A helical minibinder against ribosome-binding factor A

Our starting design is a 69-residue minibinder with two helices, and the model cannot say with confidence how it sits on its target, ribosome-binding factor A from Clostridia. Every structure and outcome here is computed rather than measured, with each effect judged by comparing predicted interfaces.

The target: MGYRANRLGEEIKRIVTDLLRTEIKDPRISPFTTVTEVDVSKDLRYAKIYVSVLGEREEQQRTLEGLQNASGFIRSELGKQIRLRYNPEITFCLDSSIQHGLKINQILHDLAKEQE

The starting design: SRLERDIADDRRFIRIYRRILARLQADLADPAHAGEARQLRADIRALRIHIALRQGSLGAFQRRLRALQ

Folding the sequences together gives this model.
Amino acid sequence: MGYRANRLGEEIKRIVTDLLRTEIKDPRISPFTTVTEVDVSKDLRYAKIYVSVLGEREEQQRTLEGLQNASGFIRSELGKQIRLRYNPEITFCLDSSIQHGLKINQILHDLAKEQE
Amino acid sequence: SRLERDIADDRRFIRIYRRILARLQADLADPAHAGEARQLRADIRALRIHIALRQGSLGAFQRRLRALQ
């Protein structure tokens, strides 16, 4: 039971990472978003997907909104790729163990101007 | 191919992150930024985690592509 939840979490992490890079084009989602961990409940009904978003608080919040808007699509793709009998409910959370400050935000802002 | 696009995307973001890392490391080494050292180290740590995750993803995609050849 617990081993299956851990393996499901690893698989969800892989699939969601791929979807964010290839399929999900919501403009609210920062390109500097990385899935860091997926915590699946023991009954396999809930998956908490932790992300780290480099950027300012407003950009982080906007990214969470975009991820939530895409959650139905993501859940559907998980069911297709893993053949789950029950698709877990998914939620997105900021990974609080990975924090960054104003300097990194300024550099990201400067790099965005260079790419214009 | 889809794998080739995934590889290119990971390489692009790793290059971007390394540019940011180099600027942060230069600032950390600069005495003019000594008052910011704790914050600079935290930023460098966060960036290295992002780089490591992208490097792992890149390696996995590269192995998958070679297996198809």
């Amino acid at each position: 039971m617990g081993y299956r939840a851990n393996r499901l979490g690893e698989e969800i992490k892989r699939i969601v990472t791929d979807l964010l890079r290839t399929e999900i084009k919501d403009p609210r989602i920062s390109p500097f978003t990385t899935v860091t961990e997926v915590d699946v409940s023991k009954d396999l009904r809930y998956a908490k997907i932790y992300v780290s978003v480099l950027g300012e608080r407003e950009e982080q919040q906007r990214t969470l909104e975009g991820l939530q808007n895409a959650s139905g699509f993501i859940r559907s793709e998980l069911g297709k790729q893993i053949r789950l009998r029950y698709n877990p409910e998914i939620t997105f959370c900021l990974d609080s163990s990975i924090q960054h400050g104003l300097k990194i935000n300024q550099i990201l802002h400067d790099l965005a101007k260079e790419q214009e | 191919s889809r794998l080739e696009r995934d590889i290119a995307d990971d390489r692009r973001f790793i290059r971007i992150y390394r540019r940011i890392l180099a600027r942060l490391q230069a600032d950390l080494a600069d005495p003019a930024h000594a008052g910011e050292a704790r914050q600079l180290r935290a930023d460098i740590r966060a960036l290295r985690i992002h780089i490591a995750l992208r490097q792992g993803s890149l390696g996995a995609f590269q192995r998958r592509l070679r297996a198809l050849q």

Each round makes one replacement in the working design, meaning the best binder so far, and is judged against it.

1. Suppose we introduce R to K at position 23, in the first helix: what happens to binding? Predicted binding stays put. Lysine keeps the positive charge while trading a broad guanidinium group for a compact amine. Neither version settles reliably on the target, so we have no contacts to compare, and the working design stands.

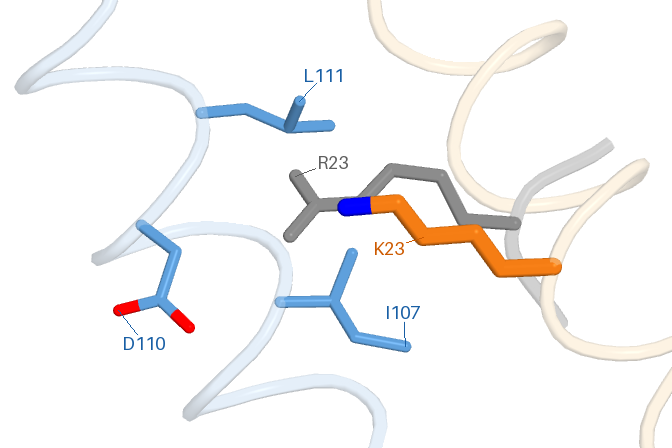
R to K at binder position 23, with the old side chain in gray, the new one in orange, and target I107, D110 and L111 in blue. Each close-up shows one of several predicted models, with close polar atoms joined by dashes; a bond that most other predictions lack is treated as absent in the text.

2. Where does I to L at position 20, also in the first helix, stand relative to the working design? About level in the prediction. Leucine has the same size and generally suits a helix better, but the binder's placement remains uncertain. Isoleucine stays.

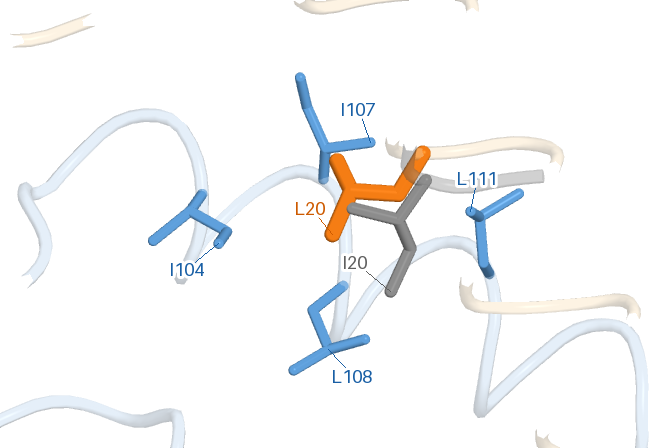
I to L at binder position 20, with target I104, I107, L108 and L111.

3. Does S to Y at position 57, in the second helix, push affinity up or down? Neither direction, the model suggests. An aromatic ring offers much more surface to bury than serine does, yet no dependable arrangement emerges, and we retain serine.

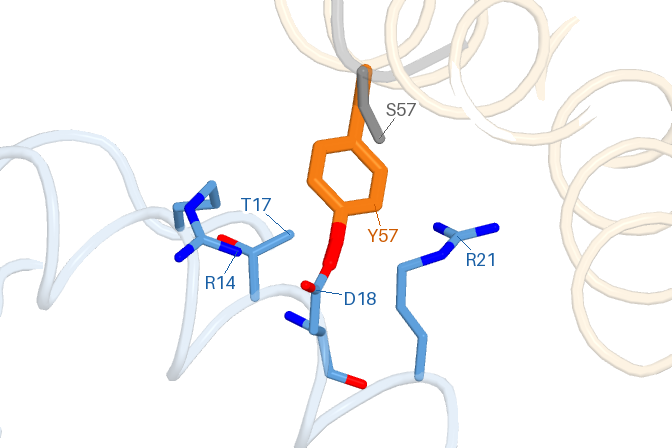
S to Y at binder position 57, with target R14, T17, D18 and R21.

4. Would you keep or drop F to Y at position 61, a turn farther along? Either way, predicted binding hardly shifts. Adding a hydroxyl to the ring leaves the complex as ill-defined as before, so we continue with phenylalanine.

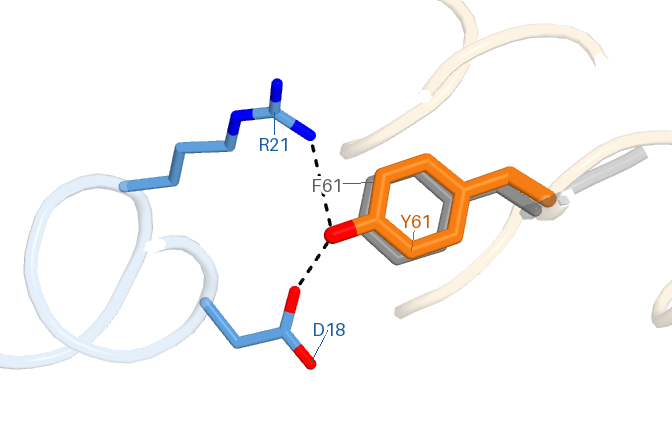
F to Y at binder position 61, with target D18 and R21.

5. If we make R to E at position 23, do we lose affinity? No, predicted affinity is kept, even with the charge reversed. A tie between two designs that the model cannot place says little about what the position prefers. Arginine remains.

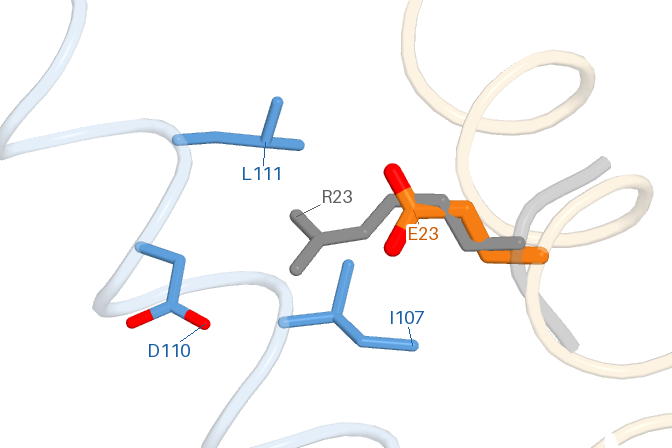
R to E at binder position 23, with target I107, D110 and L111.

6. What happens to binding with I to V at position 20? It is predicted to hold steady. Valine keeps the branching of isoleucine with one carbon fewer, and again there is no trustworthy interface to inspect. The working design is unchanged.

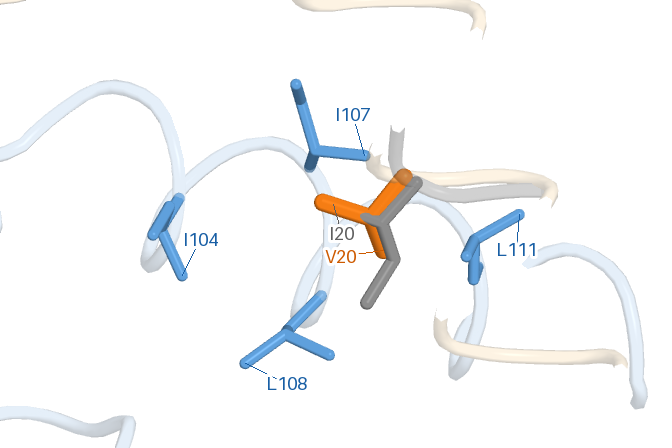
I to V at binder position 20, with target I104, I107, L108 and L111.

7. Where would you rank I to E at position 49, in the second helix? Behind the working design, by prediction. Exchanging a hydrocarbon for a charge may remove useful nonpolar surface, but neither version docks convincingly, so contacts cannot confirm that. We keep isoleucine.

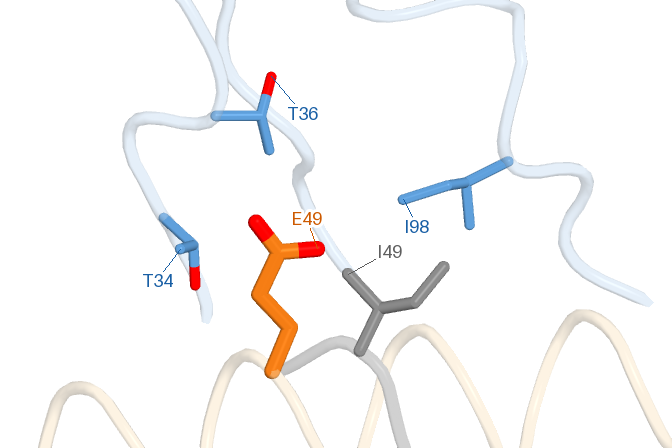
I to E at binder position 49, with target T34, T36 and I98.

8. Does A to R at position 60, in the second helix, move affinity up or down? Up, in the prediction, and the binder now takes a definite place on the target. The arginine forms a salt bridge with target D18 and lies against target R14. That brings two positive charges close together, but the bridge and the packing, both beyond the reach of alanine, plausibly outweigh the repulsion. R60 enters the working design.

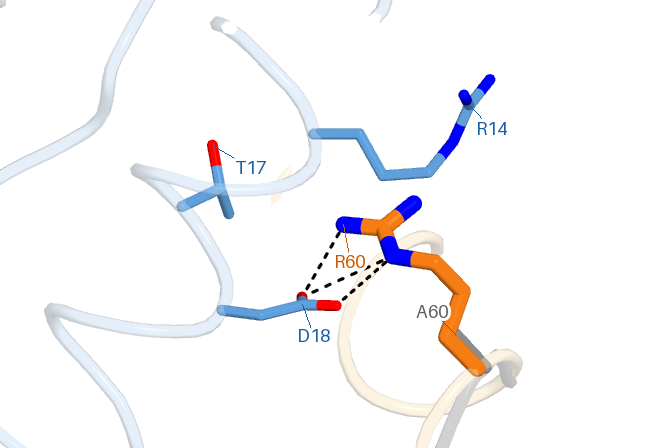
A to R at binder position 60, with the old binder laid onto the new pose and target R14, T17 and D18 shown.

9. Would you keep R to L at position 12, in the first helix? Drop it; predicted binding suffers. The arginine only grazes target Q115, and leucine finds no lasting partner. On the other helix, binder F61 loses its packing against target R21 and T22, which suggests that the cost comes from a shift in how the binder sits.

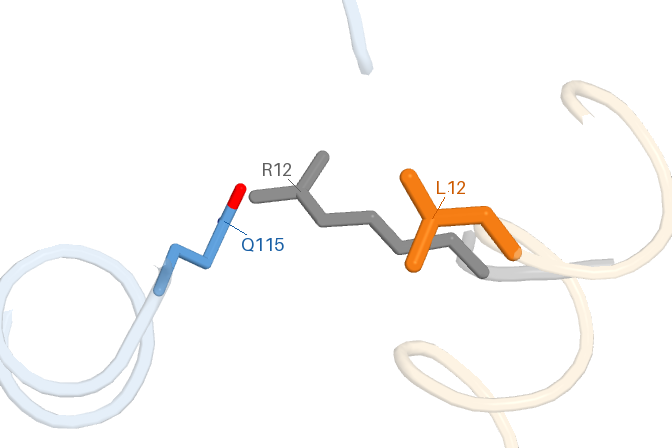
R to L at binder position 12, with target Q115.

10. Do we lose affinity with D to H at position 9, a turn earlier in that helix? No, modelled affinity is about the same. Neither side chain touches the target consistently, which is probably why trading an acid for a ring matters so little. Aspartate stays.

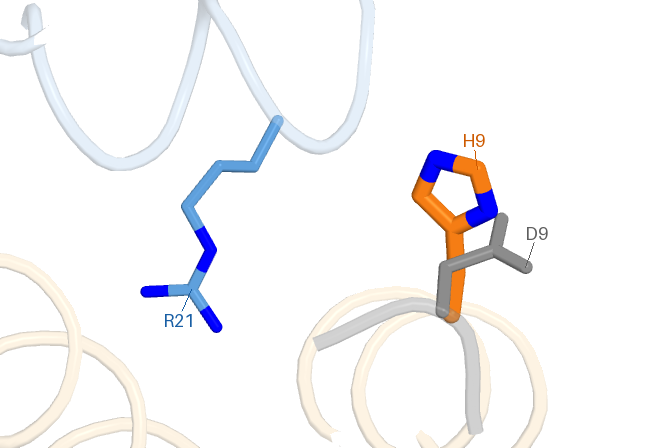
D to H at binder position 9, with target R21.

11. Suppose we introduce H to W at position 50, in the second helix: what does binding do? Predicted binding decreases sharply. Histidine makes hydrogen bonds to target T34 and S52 while nestling against both and against target L54. With tryptophan, the model can no longer place the binder reliably. The double ring is probably too bulky to reproduce that fit, and we keep histidine.

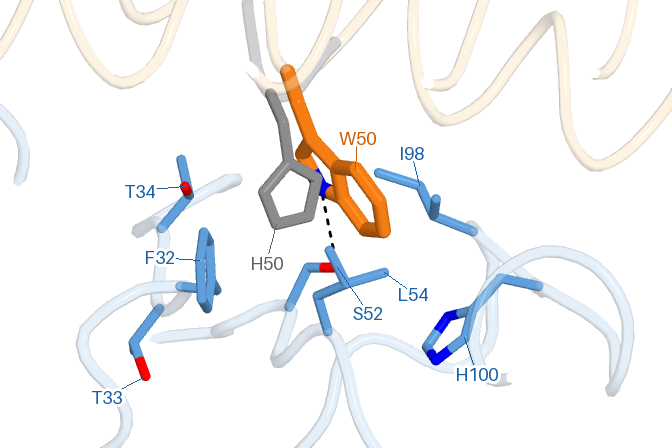
H to W at binder position 50, with target residues including T34, S52 and L54.

12. How does D to G at position 27, in the first helix, compare with the working design? It falls behind in the prediction. Aspartate forms a salt bridge with target K103, whereas the glycine variant has no settled position. Glycine removes the charge and also tends to loosen a helix, and either effect could contribute. Aspartate is retained.

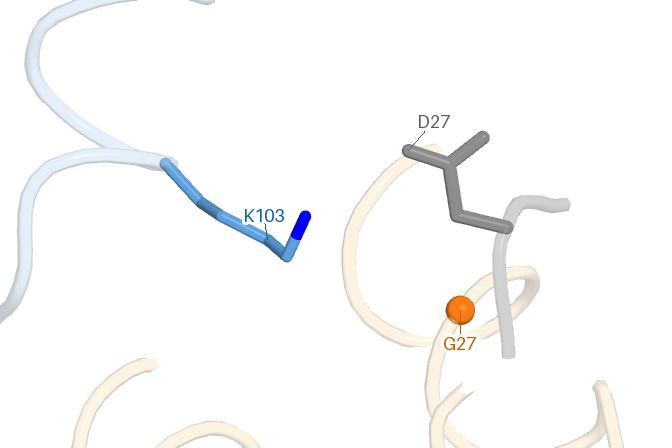
D to G at binder position 27, with target K103.

13. Does H to V at position 50 send affinity up or down? Predicted affinity goes far down, and the docking becomes uncertain. A valine side chain cannot make the hydrogen bonds to target T34 and S52. Since a larger and a smaller residue both fare badly, the likely requirement is histidine's particular combination of shape and polar atoms. It stays.

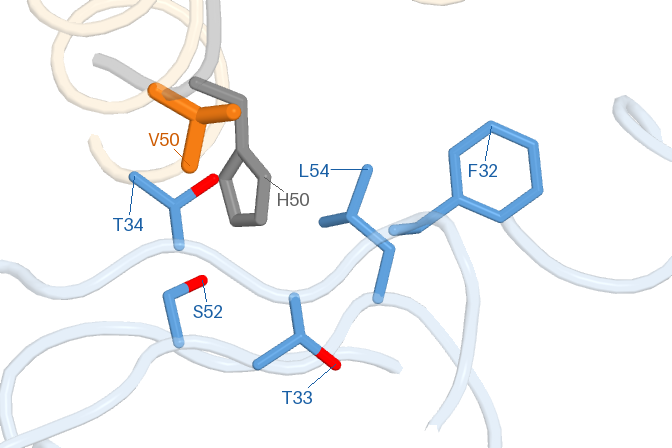
H to V at binder position 50, with target F32, T33, T34, S52 and L54.

14. Should we keep or drop D to Y at position 43, in the second helix? Drop it; predicted binding suffers badly. Aspartate rests against target H100 and I104 and makes a hydrogen bond to the backbone of target G101. With tyrosine, the complex loses its definition. A short side chain bonded to backbone implies a close approach, which may leave no room for a ring.

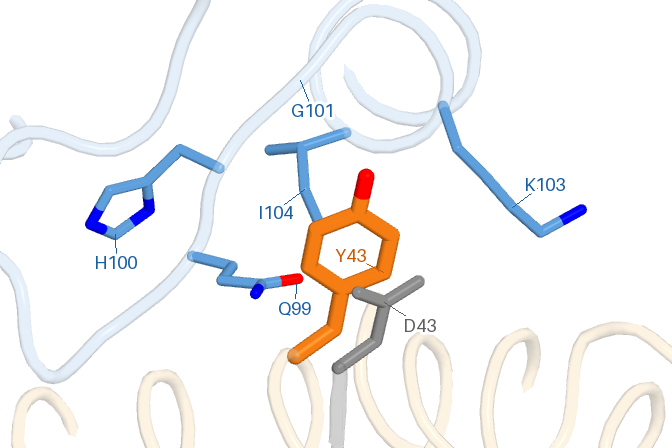
D to Y at binder position 43, with target Q99, H100, G101, K103 and I104.

15. If we make D to W at position 6, early in the first helix, do we lose affinity? No, we gain a great deal of predicted affinity. Aspartate merely brushes target R21 and T22, while tryptophan lies firmly against T22, and burying that broad ring may be the main benefit. Elsewhere, binder R45 gains a hydrogen bond to the backbone of target S97, and binder H50 gains packing with target T33 but loses its hydrogen bond to target T34. Binder L53 also leaves target T36, and binder R64 gives up a salt bridge with target D18. With so much adjusting, the ring contact need not explain everything. W6 joins the working design.

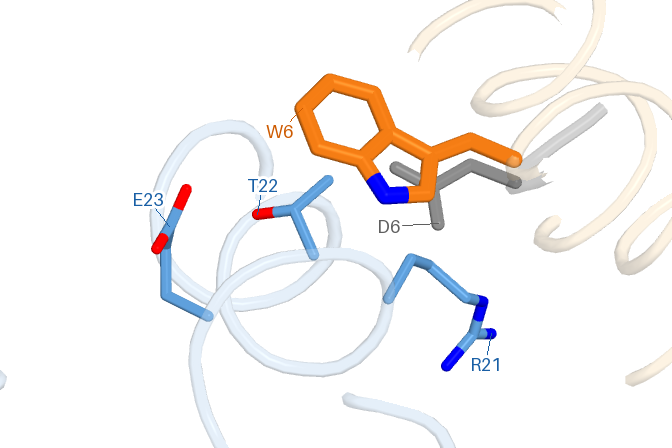
D to W at binder position 6, with target R21, T22 and E23.

16. What happens to binding with A to L at position 46, in the second helix? Predicted binding increases. Alanine scarcely reaches target I98 and Q99, but leucine fits against target L54, I98 and H100, apparently filling a largely nonpolar space. Binder D27 and L47 gain packing with target K103 and L54, respectively, and binder Q39 gains a hydrogen bond to the backbone of target Q99. In exchange, the new contacts of binder R45 and H50 from the previous round disappear, and binder I49 parts from target I98. We carry L46 forward.

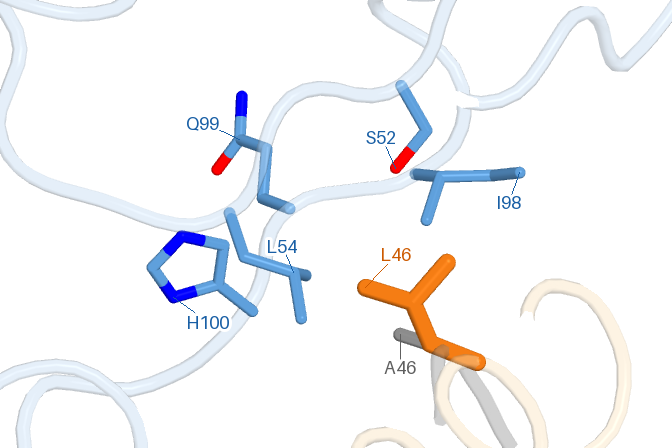
A to L at binder position 46, with target S52, L54, I98, Q99 and H100.

17. Where does L to S at position 53, in the second helix, stand against the working design? Ahead, by prediction. Leucine leans on target T17 and T34, whereas serine makes hydrogen bonds to target R21 through both its side chain and its backbone. Binder S57 also gains a hydrogen bond to that arginine, while binder D10 loses its salt bridge to it. A small polar residue seems to accommodate target R21 well enough to repay the lost packing. S53 goes into the working design.

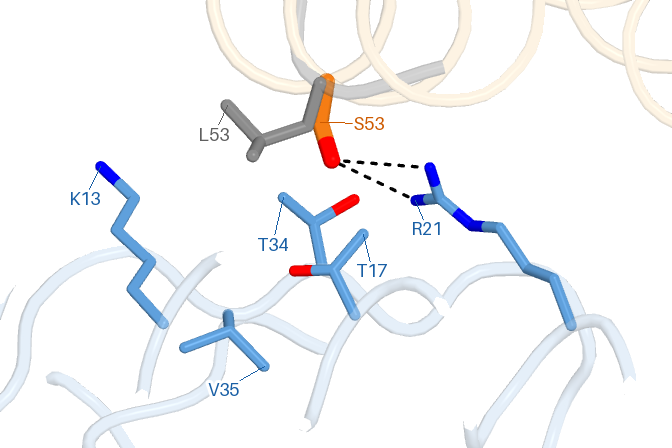
L to S at binder position 53, with target K13, T17, R21, T34 and V35.

18. In the present working design, does R to K at position 23 push affinity up or down? Neither way, it seems from the prediction. Both side chains lie against target I107, but lysine lacks the salt bridge that arginine makes to target D110. Meanwhile binder D43 picks up packing with target H100. That may compensate, or the bridge may be worth little. We stay with arginine.

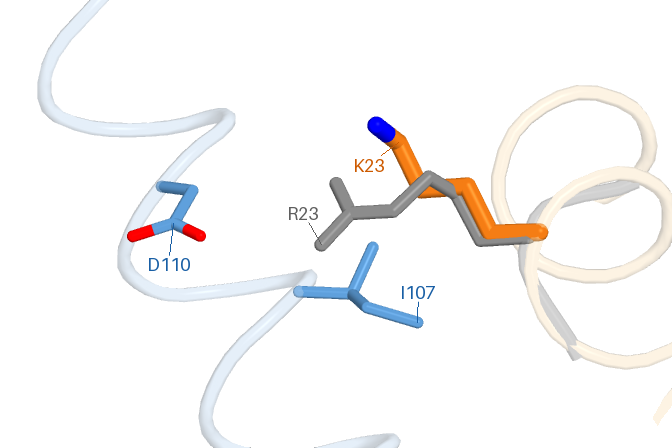
R to K at binder position 23, with target I107 and D110.

19. Would you keep or drop L to I at position 47, in the second helix? Either way; computed binding is much the same. Both isomers press against target I104, so this contact appears to tolerate either pattern of branching. Leucine remains.

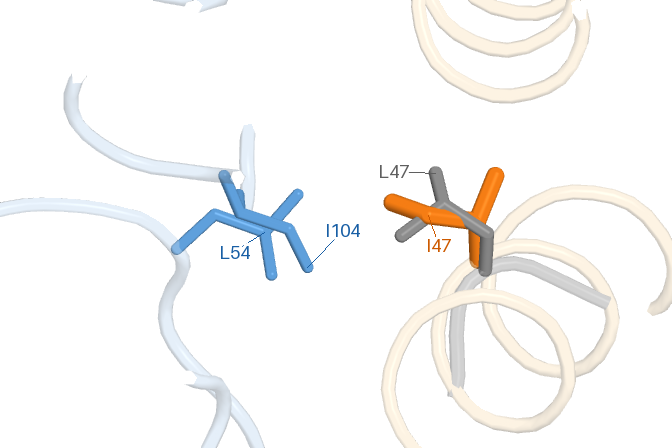
L to I at binder position 47, with target L54 and I104.

The best design overall is the one reached in round 17. It carries D to W at position 6, A to L at position 46, L to S at position 53 and A to R at position 60. Its predicted binding is far better than that of the starting design, and its interface is modelled with confidence.

The final design: SRLERWIADDRRFIRIYRRILARLQADLADPAHAGEARQLRADIRLLRIHIASRQGSLGRFQRRLRALQ

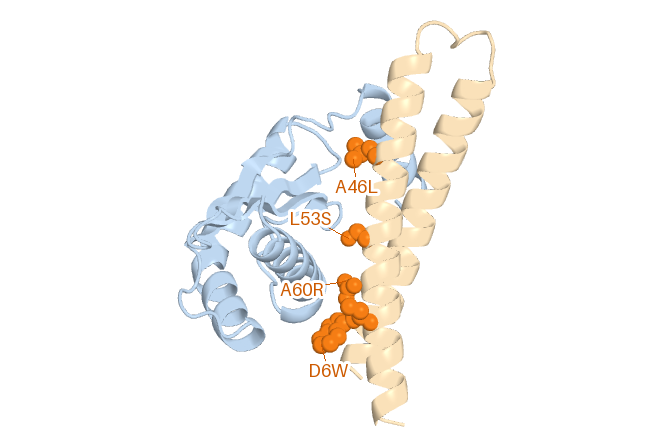
The whole final complex, with the target in pale blue, the binder in pale orange, and side chains that differ from the start as orange spheres.

So what does this target want from a binder? At the centre, the predictions favor histidine at binder position 50, hydrogen bonded to the target's strand residues T34 and S52. Nearby they favor leucine over alanine at position 46, reaching target L54, I98 and H100, and a compact aspartate at position 43, meeting the backbone of target G101.

Along the target helix that bears R14 through E23, they favor varied chemistry: arginine at binder position 60 for target D18, a small hydrogen-bonding residue at position 53 for target R21, and a large aromatic at position 6 for target T22. Binder R2, R54, S57 and F61 complete that patch.

On the target helix that bears K103 through E114, the modelled interface is nonpolar with charged edges. Binder I20, L24 and L47 together cover target I104, I107 and L108, while binder D27, R23 and R19 pair with target K103, D110 and E114, respectively. Isoleucine serves about as well at position 47, as does lysine at 23. Binder F13, I16 and Y17 gather around the target's loop residue F32, though no round tests them. Positions 20, 57 and 61 are varied only before the binder has a definite placement, so their preferences remain open.

The predictions argue against tryptophan or valine at binder position 50, tyrosine at 43 and glycine at 27. They also disfavor leucine at 12 and glutamate at 49, for reasons the contacts leave less clear. Overall, they favor added bulk where a short side chain falls just shy of the target, and polar residues of fitting size where the target offers hydrogen bonds.